# Mutating a nanobody against TCHQD

The target is glutathione S-transferase TCHQD from Arabidopsis thaliana.

Target sequence: MQLYHHPYSIDSQRVRLALEEKGIDYTSYHVNPITGKHMDPSFFRMNPNAKLPVFRNGSHIILDTIEIIEYLERIAEVSSGIEDATFNREVVEWMRKIREWESKLFTLAHIPDNRRLYVSKFLRMVVIARMAESPDLASAYHRKLREAYDTEDKLKDPGALRRSKDHLLRLLDEVETKLEGTTYLAGNEFSMADVMLIPVLARLSLLDLEEEYISSRKNLAEYWALVRRRPSYKKVIGRYFNGWRKYATLVKTWMFVRVRSLLRKY

Starting nanobody, numbered sequentially: QVQLQESGGGLVQPGGSLRLSCAASGFTFSSYAMNWVRQAPGEGREWVSSISSSGGSTYYADSVKGRFTIARDNVKNTLYLLMDSLKSDDTAVYYCARDYRYSGWYKPYFDSWGQGTQVTVSS

Structure prediction before any mutation:
């Protein structure tokens, strides 16, 4: 089994948490979205939405995070000899609800102004170059170009940013209320609902927003402290939030972008 | 309100082809796996085909594999079943069914159904 991902991608973290919690072995391939490698024609043919993560098992390619998680649940069920694991409707409801929050817009809004448009402009230049190199993929690349422009427009729209924040606040309030009665999001046992939520909380921690969003909520703060002690969290997220690995990733990305942009306006 | 409306059924000769459609409304279509289920006269419902929420994975009953193709259009909120090489055994009412899960056939939980469309294969 192969996973194409990035350590700081929320959806990549979700799939990796699921793999670690289920004890499933996989081959890890890092793909840095800032360098535009997810737009390379060979990767794009496998993944025409150019989104991470990409899961592969033989000839089967699964691109949707929740579809991957459900596939991993089937594998774990078969491997353990447990044939008829009870369907938990609440887990699916939480996964659907948590997925609806737009993390990309929220993240970009918390990056300094001078850097947020630079990344988008660079990505647009990569997409245009790839369209010229691979005319057979031009329709799919054109769709990615429109997505980049749409994101830039939303970043200039205070209403869109406020709606993303208000959505997150409502989600975390629902989580806070649920955690009054249970240890984990969908009950007293860890589930795939927690796998969906933990990377959201980790993103807030990465952006130095714990005080505002997590610590202000008693039950959520206790939950956050609890889930960070899990071996899966430490391996998938905690390892990459230490300064050396975070710094090394930033340096590699900066060097790549600088080499590619030496003769270009931006 | 979840609504599923099938269309495209009719009478065909053996070896013929039909394309069924299911128009979906009242929910986020792209967040659910979708299914075709059929019921022959005097028989129980038989699962025919499934497609994952994204359209990336498709599954078929052995009786239809190689002859039927399931597809979805998440922009138009429409599910399709292309039926080729039709046999008299394919005569049934065909239902569109929503799976509560994302992945399709694996342990489906059908929570919404359409009215059905009649397919009749007769010489």
């Amino acid at each position: 089994m192969q996973l194409y991902h990035h350590p700081y991608s929320i959806d990549s973290q979700r799939v990796r948490l699921a793999l670690e919690e289920k004890g499933i072995d996989y081959t890890s391939y890092h793909v840095n979205p800032i360098t535009g490698k997810h737009m390379d024609p060979s990767f794009f043919r496998m993944n025409p939405n150019a989104k991470l993560p990409v899961f592969r098992n033989g000839s089967h390619i699964i691109l949707d995070t929740i579809e991957i998680i459900e596939y991993l649940e089937r594998i774990a069920e078969v491997s353990s000899g447990i044939e008829d694991a009870t369907f938990n409707r609440e887990v699916v409801e939480w996964m659907r609800k948590i997925r609806e929050w737009e993390s990309k817009l929220f993240t970009l809004a918390h990056i300094p102004d001078n850097r947020r448009l630079y990344v988008s402009k660079f990505l647009r230049m990569v997409v245009i170059a790839r369209m010229a190199e691979s005319p057979d993929l031009a329709s799919a690349y054109h769709r990615k170009l429109r997505e980049a422009y749409d994101t830039e427009d939303k970043l200039k729209d205070p209403g869109a940013l406020r709606r993303s924040k208000d959505h997150l606040l409502r989600l975390l309030d629902e989580v806070e209320t649920k955690l009054e009665g249970t240890t984990y999001l969908a009950g007293n046992e860890f589930s795939m609902a927690d796998v969906m939520l933990i990377p959201v909380l980790a993103r807030l921690s990465l952006l130095d927003l714990e005080e505002e969003y997590i610590s202000s909520r008693k039950n959520l703060a206790e939950y956050w402290a609890l889930v960070r002690r899990r071996p899966s969290y430490k391996k998938v997220i905690g390892r990459y939030f230490n300064g050396w690995r975070k710094y090394a990733t930033l340096v590699k990305t900066w060097m790549f972008v600088r080499v590619r942009s030496l003769l270009r306006k931006y | 309100q979840v609504q599923l409306q099938e269309s495209g059924g009719g009478l065909v000769q053996p070896g013929g082809s039909l394309r069924l459609s299911c128009a979906a409304s009242g929910f986020t279509f792209s967040s659910y796996a979708m299914n075709w289920v059929r019921q022959a006269p005097g028989e129980g419902r038989e699962w025919v085909s499934s497609i994952s929420s994204s359209g990336g994975s498709t599954y078929y009953a052995d009786s239809v594999k190689g002859r039927f193709t399931i597809a979805r259009d998440n922009v138009k909120n429409t599910l399709y079943l292309l039926m080729d090489s039709l046999k008299s055994d394919d005569t049934a009412v065909y239902y569109c069914a929503r799976d509560y899960r994302y992945s399709g056939w694996y342990k489906p939980y059908f929570d919404s159904w359409g009215q059905g469309t009649q397919v009749t294969v007769s010489s």

All structures here are predicted, and the binding outcomes are computed from them rather than measured.

## Candidate 1: S31D, Y32D, S52K

Problem: In the binder's CDR1, S31 and Y32 lie against target R96, while S52 in CDR2 hydrogen-bonds to target E67. What happens if each takes the charge opposite to its partner's?

Solution: Computed binding goes down sharply, and the starting design stays. No reliable pose emerges, so the cause is uncertain; the new side chains may fit poorly despite their complementary charges.

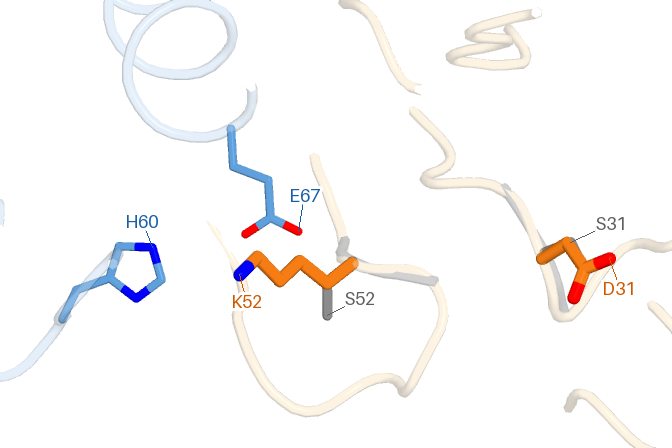
S52K and S31D with target H60 and E67, the old binder overlaid on the new pose (old side chains gray, new ones orange, target residues blue). These views use one predicted model apiece and draw its polar contacts as dashes; the description keeps to bonds found in a majority of the models.

## Candidate 2: S31Y, S52K, Y100D, Y106W

Problem: Binder S31 and S52 meet target R96 and E67, respectively. In CDR3, Y100 rests on target F87, R89, V92 and E93, and Y106 contacts R74 and E77. How do these mutations fare together?

Solution: The set is predicted to be very damaging and is dropped. The binder cannot be placed with confidence. Replacing a ring with an acid near target E93 could be costly, but no single mutation can be blamed.

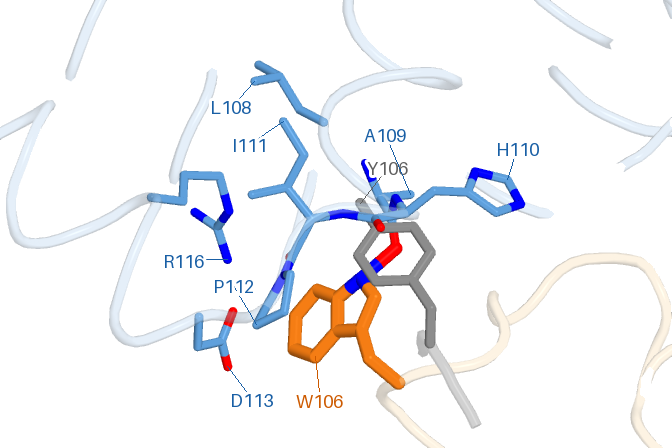
Y106W, with the old binder overlaid on the new pose, near target L108 to D113 and R116.

## Candidate 3: Y100W, G104S, W105Y, Y106W

Problem: Besides packing, binder Y100 and Y106 hydrogen-bond to target E93 and E77, respectively. G104 and W105 have no steady partners. What does this reworking of CDR3 do?

Solution: A large predicted gain makes this the best design so far. W100 packs against target N88, R89 and V92, losing the E93 bond but keeping a backbone hydrogen bond with R96. Y105 reaches target R74, and W106 covers E70 and R74 while still bonding to E77.

Binder Y102 also gains target V92, and binder D111 forms a salt bridge with R89, although binder S103 and Y109 lose packing. The broader tryptophan rings may cover the helical surface better, but credit belongs to the whole set.

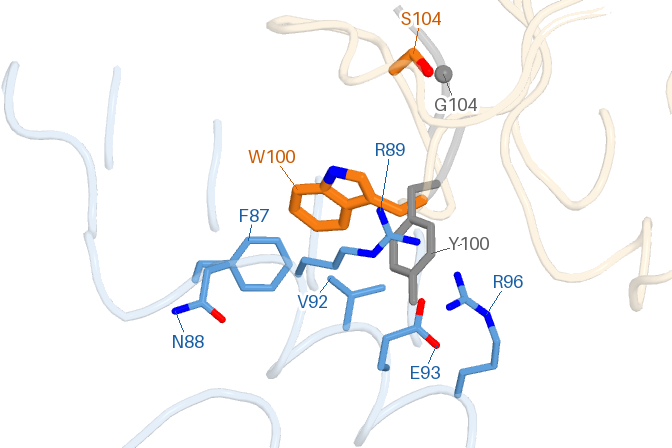
Y100W and G104S with target F87, N88, R89, V92, E93 and R96.

## Candidate 4: S50Y, S57T, Y109E

Problem: Binder S50 and S57 in CDR2 and Y109 in CDR3 now lack lasting target contacts. Does changing them matter?

Solution: Predicted affinity is far lower, so none is kept. T57 only grazes target E67, and Y50 and E109 find no partner. Binder S104 gains bonds to target E70, but S53 loses its backbone bond to E67. Perhaps the bulky Y50 displaces the loops.

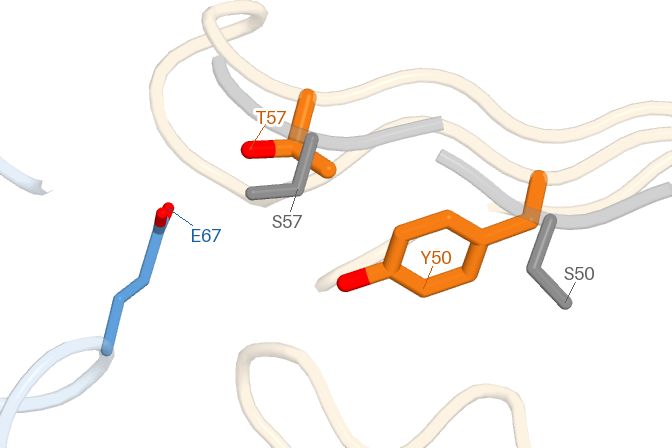
S57T and S50Y with target E67.

## Candidate 5: S31T, Y105W, W106Y

Problem: Binder S31 touches target R96, Y105 touches R74, and W106 contacts E70, R74 and E77. What follows from adding a methyl group and swapping the rings?

Solution: The combination is predicted to be harmful and is set aside. T31 adds a hydrogen bond to target R96, and W105 stays on R74. Y106 bonds to R74 but gives up E70 and E77, suggesting that tryptophan spans this helix better.

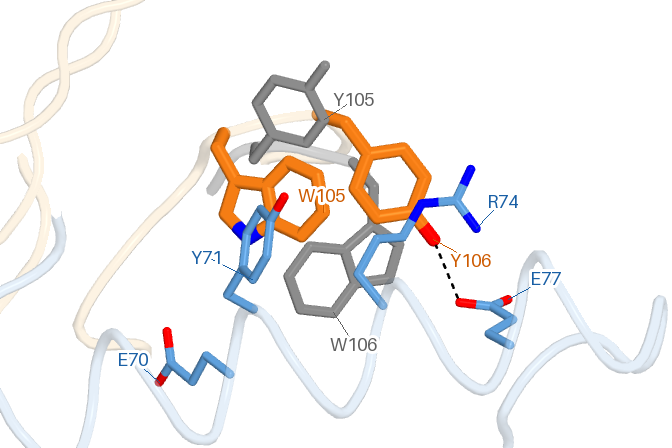
W106Y and Y105W with target E70, Y71, R74 and E77.

## Candidate 6: S104N, K107H

Problem: Neither S104 nor K107 in the binder's CDR3 consistently touches the target. What is expected from replacing both?

Solution: Computed binding goes up, and both mutations are carried forward. Neither new residue makes a steady contact, but binder Y32 gains a hydrogen bond to target R96, and S103 packs against E70 again. The effect may be indirect, through loop shape.

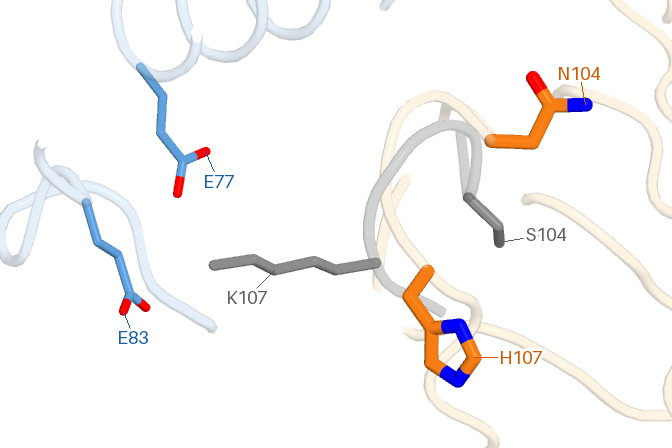
K107H and S104N with target E77 and E83.

## Candidate 7: W100E

Problem: Binder W100 lies against target N88, R89 and V92, with a backbone bond to R96. How does glutamate fare near these arginines?

Solution: The predicted loss is large, and W100 stays. No dependable pose remains. This lone mutation suggests that the site needs a broad ring for packing, which a negative charge cannot replace.

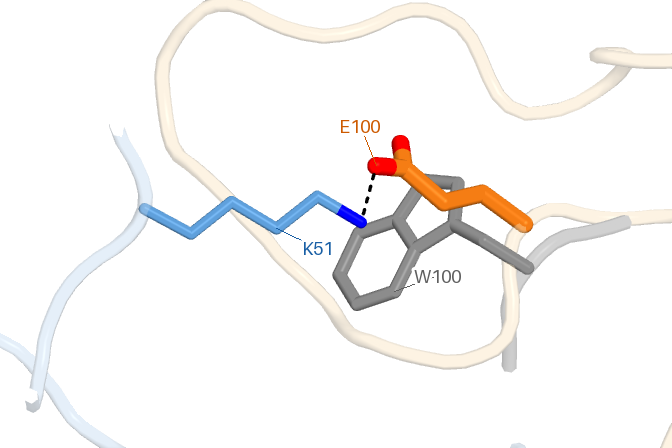
W100E, with the old binder overlaid on the new pose, near target K51.

## Candidate 8: S57T

Problem: Binder S57 has no regular target partner. What does threonine do here on its own?

Solution: It is predicted to be harmless but no improvement, so S57 remains. T57 brushes target H60. Binder Y105 bonds to H60 while leaving E70, and W106 adds packing on E77. These shifts may roughly cancel.

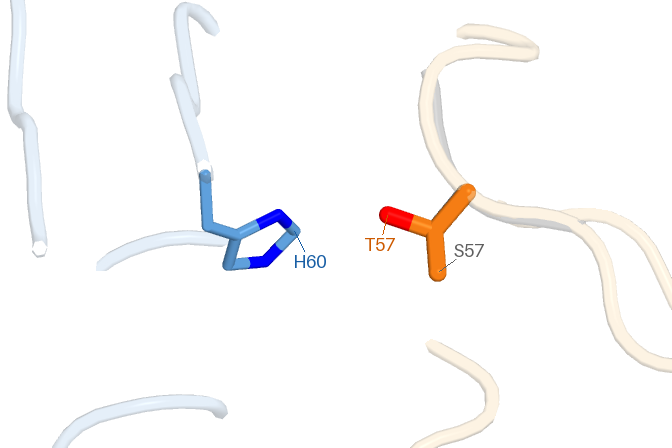
S57T with target H60.

## Candidate 9: S50T, N104S, H107K

Problem: Binder S50, N104 and H107 make no persistent contacts. What if 104 and 107 revert to serine and lysine while 50 becomes threonine?

Solution: Predicted affinity is lower, and the best design so far stands. The replacements also lack target partners, so contacts do not explain the drop.

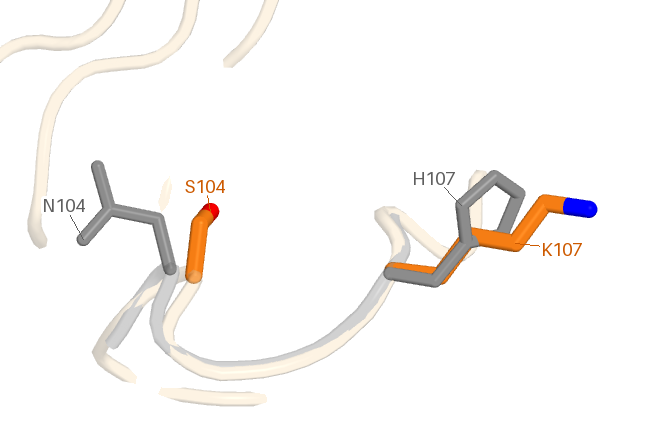
H107K and N104S, with no target residue near enough to draw.

## Candidate 10: H107Y, Y109E

Problem: Binder H107 and Y109 have no steady hold on the target. How do a tyrosine and an acid fare in this stretch of CDR3?

Solution: The pair is predicted to be advantageous and joins the best design so far. E109 takes over the salt bridge to target R89 from binder D111, perhaps with better geometry, while Y107 has no stable contact. Since Y109E is accepted here and S57T is neutral alone, S50Y becomes the likeliest culprit in candidate 4.

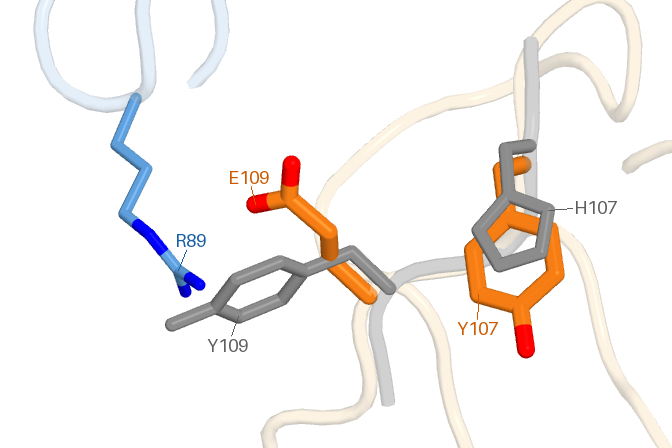
Y109E and H107Y with target R89.

## Candidate 11: S57T, R98K, Y107R

Problem: Binder S57 in CDR2, and R98 and Y107 in CDR3, all lack consistent target contacts. What comes of changing them together?

Solution: Computed binding goes down slightly, and the mutations are discarded. K98 and R107 find no partner, T57 skims target H60, and binder Y105 trades E70 for H60. That trade also occurs with S57T alone, so the small cost may come from 98 or 107.

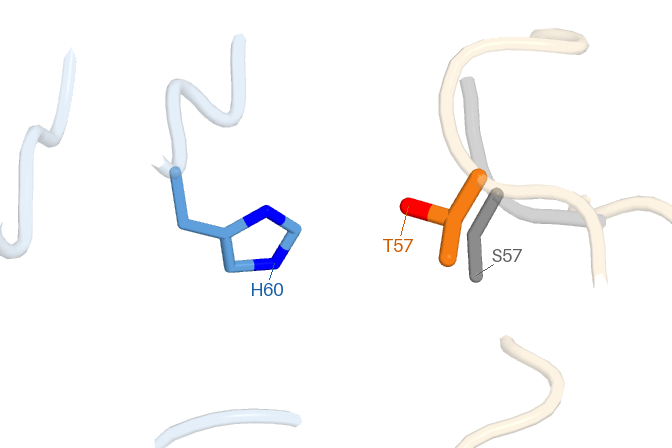
S57T with target H60.

## Candidate 12: S31W, S53R, S103R

Problem: Binder S31, S53 and S103 hydrogen-bond to target R96, E67 and E70, respectively. What happens with a ring facing the arginine and arginines facing the acids?

Solution: Predicted affinity is much lower, so the serines stay. The modelled complex is too uncertain to assign contacts. Small residues probably allow the close approach that backbone hydrogen bonds need, though the individual effects are unresolved.

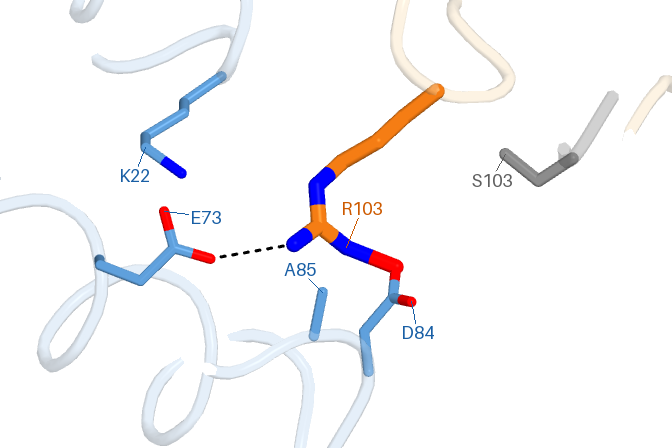
S103R, with the old binder overlaid on the new pose, near target K22, E73, D84 and A85.

## Candidate 13: N104S, Y107K, E109D

Problem: Binder E109 pairs with target R89, while N104 and Y107 have no fixed partners. What if the acid is shortened and serine and lysine return?

Solution: The changes are predicted to be tolerated, with no clear gain, and are not adopted. D109 keeps the salt bridge, and S104 and K107 make no steady contact. This sequence differs from candidate 3 only by Y109D yet matches a design that surpasses it, suggesting that an acid at 109 helps.

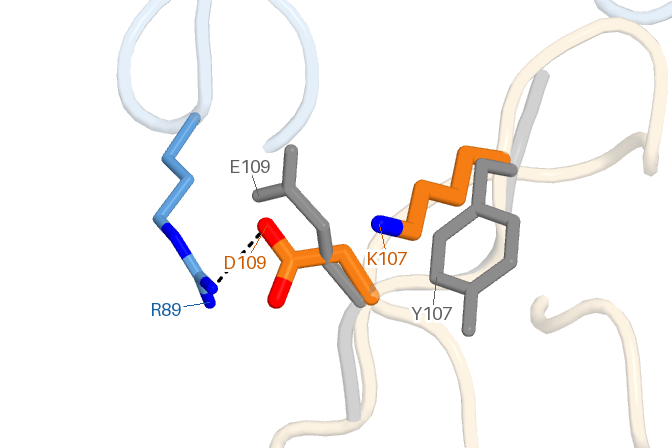
E109D and Y107K with target R89.

## Candidate 14: S57T

Problem: Binder S57 still has no lasting contact. How does threonine fare with Y107 and E109 in place?

Solution: Computed binding is essentially unchanged, and S57 is retained. T57 just reaches target H60, while binder Y105 leaves E70 to bond and pack with H60, apparently an even exchange.

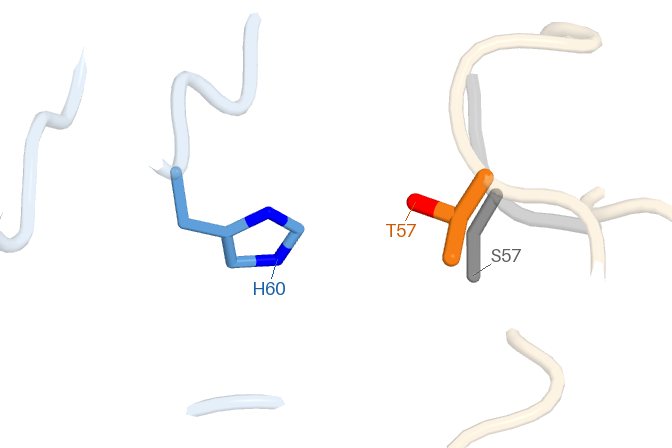
S57T with target H60.

## The resulting design

Candidate 10 is the best overall, with predicted affinity far higher than at the start. It carries Y100W, G104N, W105Y, Y106W, K107Y and Y109E.

Final sequence: QVQLQESGGGLVQPGGSLRLSCAASGFTFSSYAMNWVRQAPGEGREWVSSISSSGGSTYYADSVKGRFTIARDNVKNTLYLLMDSLKSDDTAVYYCARDWRYSNYWYPEFDSWGQGTQVTVSS

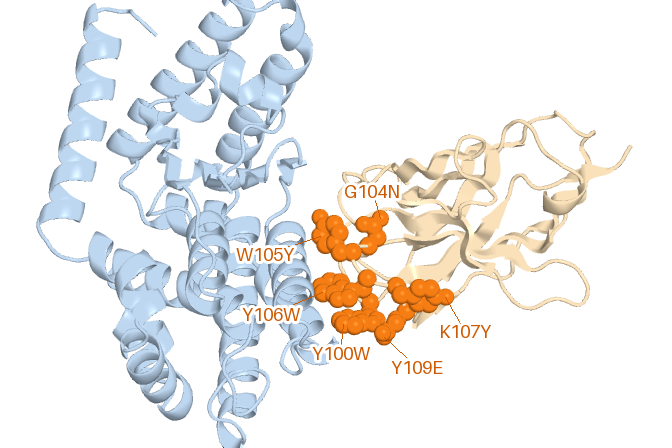
The whole final complex, with the target pale blue, the binder pale orange and side chains that differ from the start as orange spheres.

## What TCHQD wants from a binder

The predictions favor an aromatic CDR3: W100 against target N88, R89 and V92; Y102 against I66, V92 and R96; and Y105 and W106 along the target helix from E70 to E77. Either acid at binder position 109 can pair with target R89.

They also favor small hydrogen-bonding residues, with binder S52, S53 and S54 at target E67, S103 at E70, and S31, alongside the ring of Y32, at R96. Binder position 57 accepts serine or threonine, and any influence of 104 and 107 appears indirect.

The predictions argue against an acid at binder position 100. Less certainly, because those mutations come in groups, they disfavor bulk at 50 and large or charged replacements for the interface serines, even when the charges look complementary.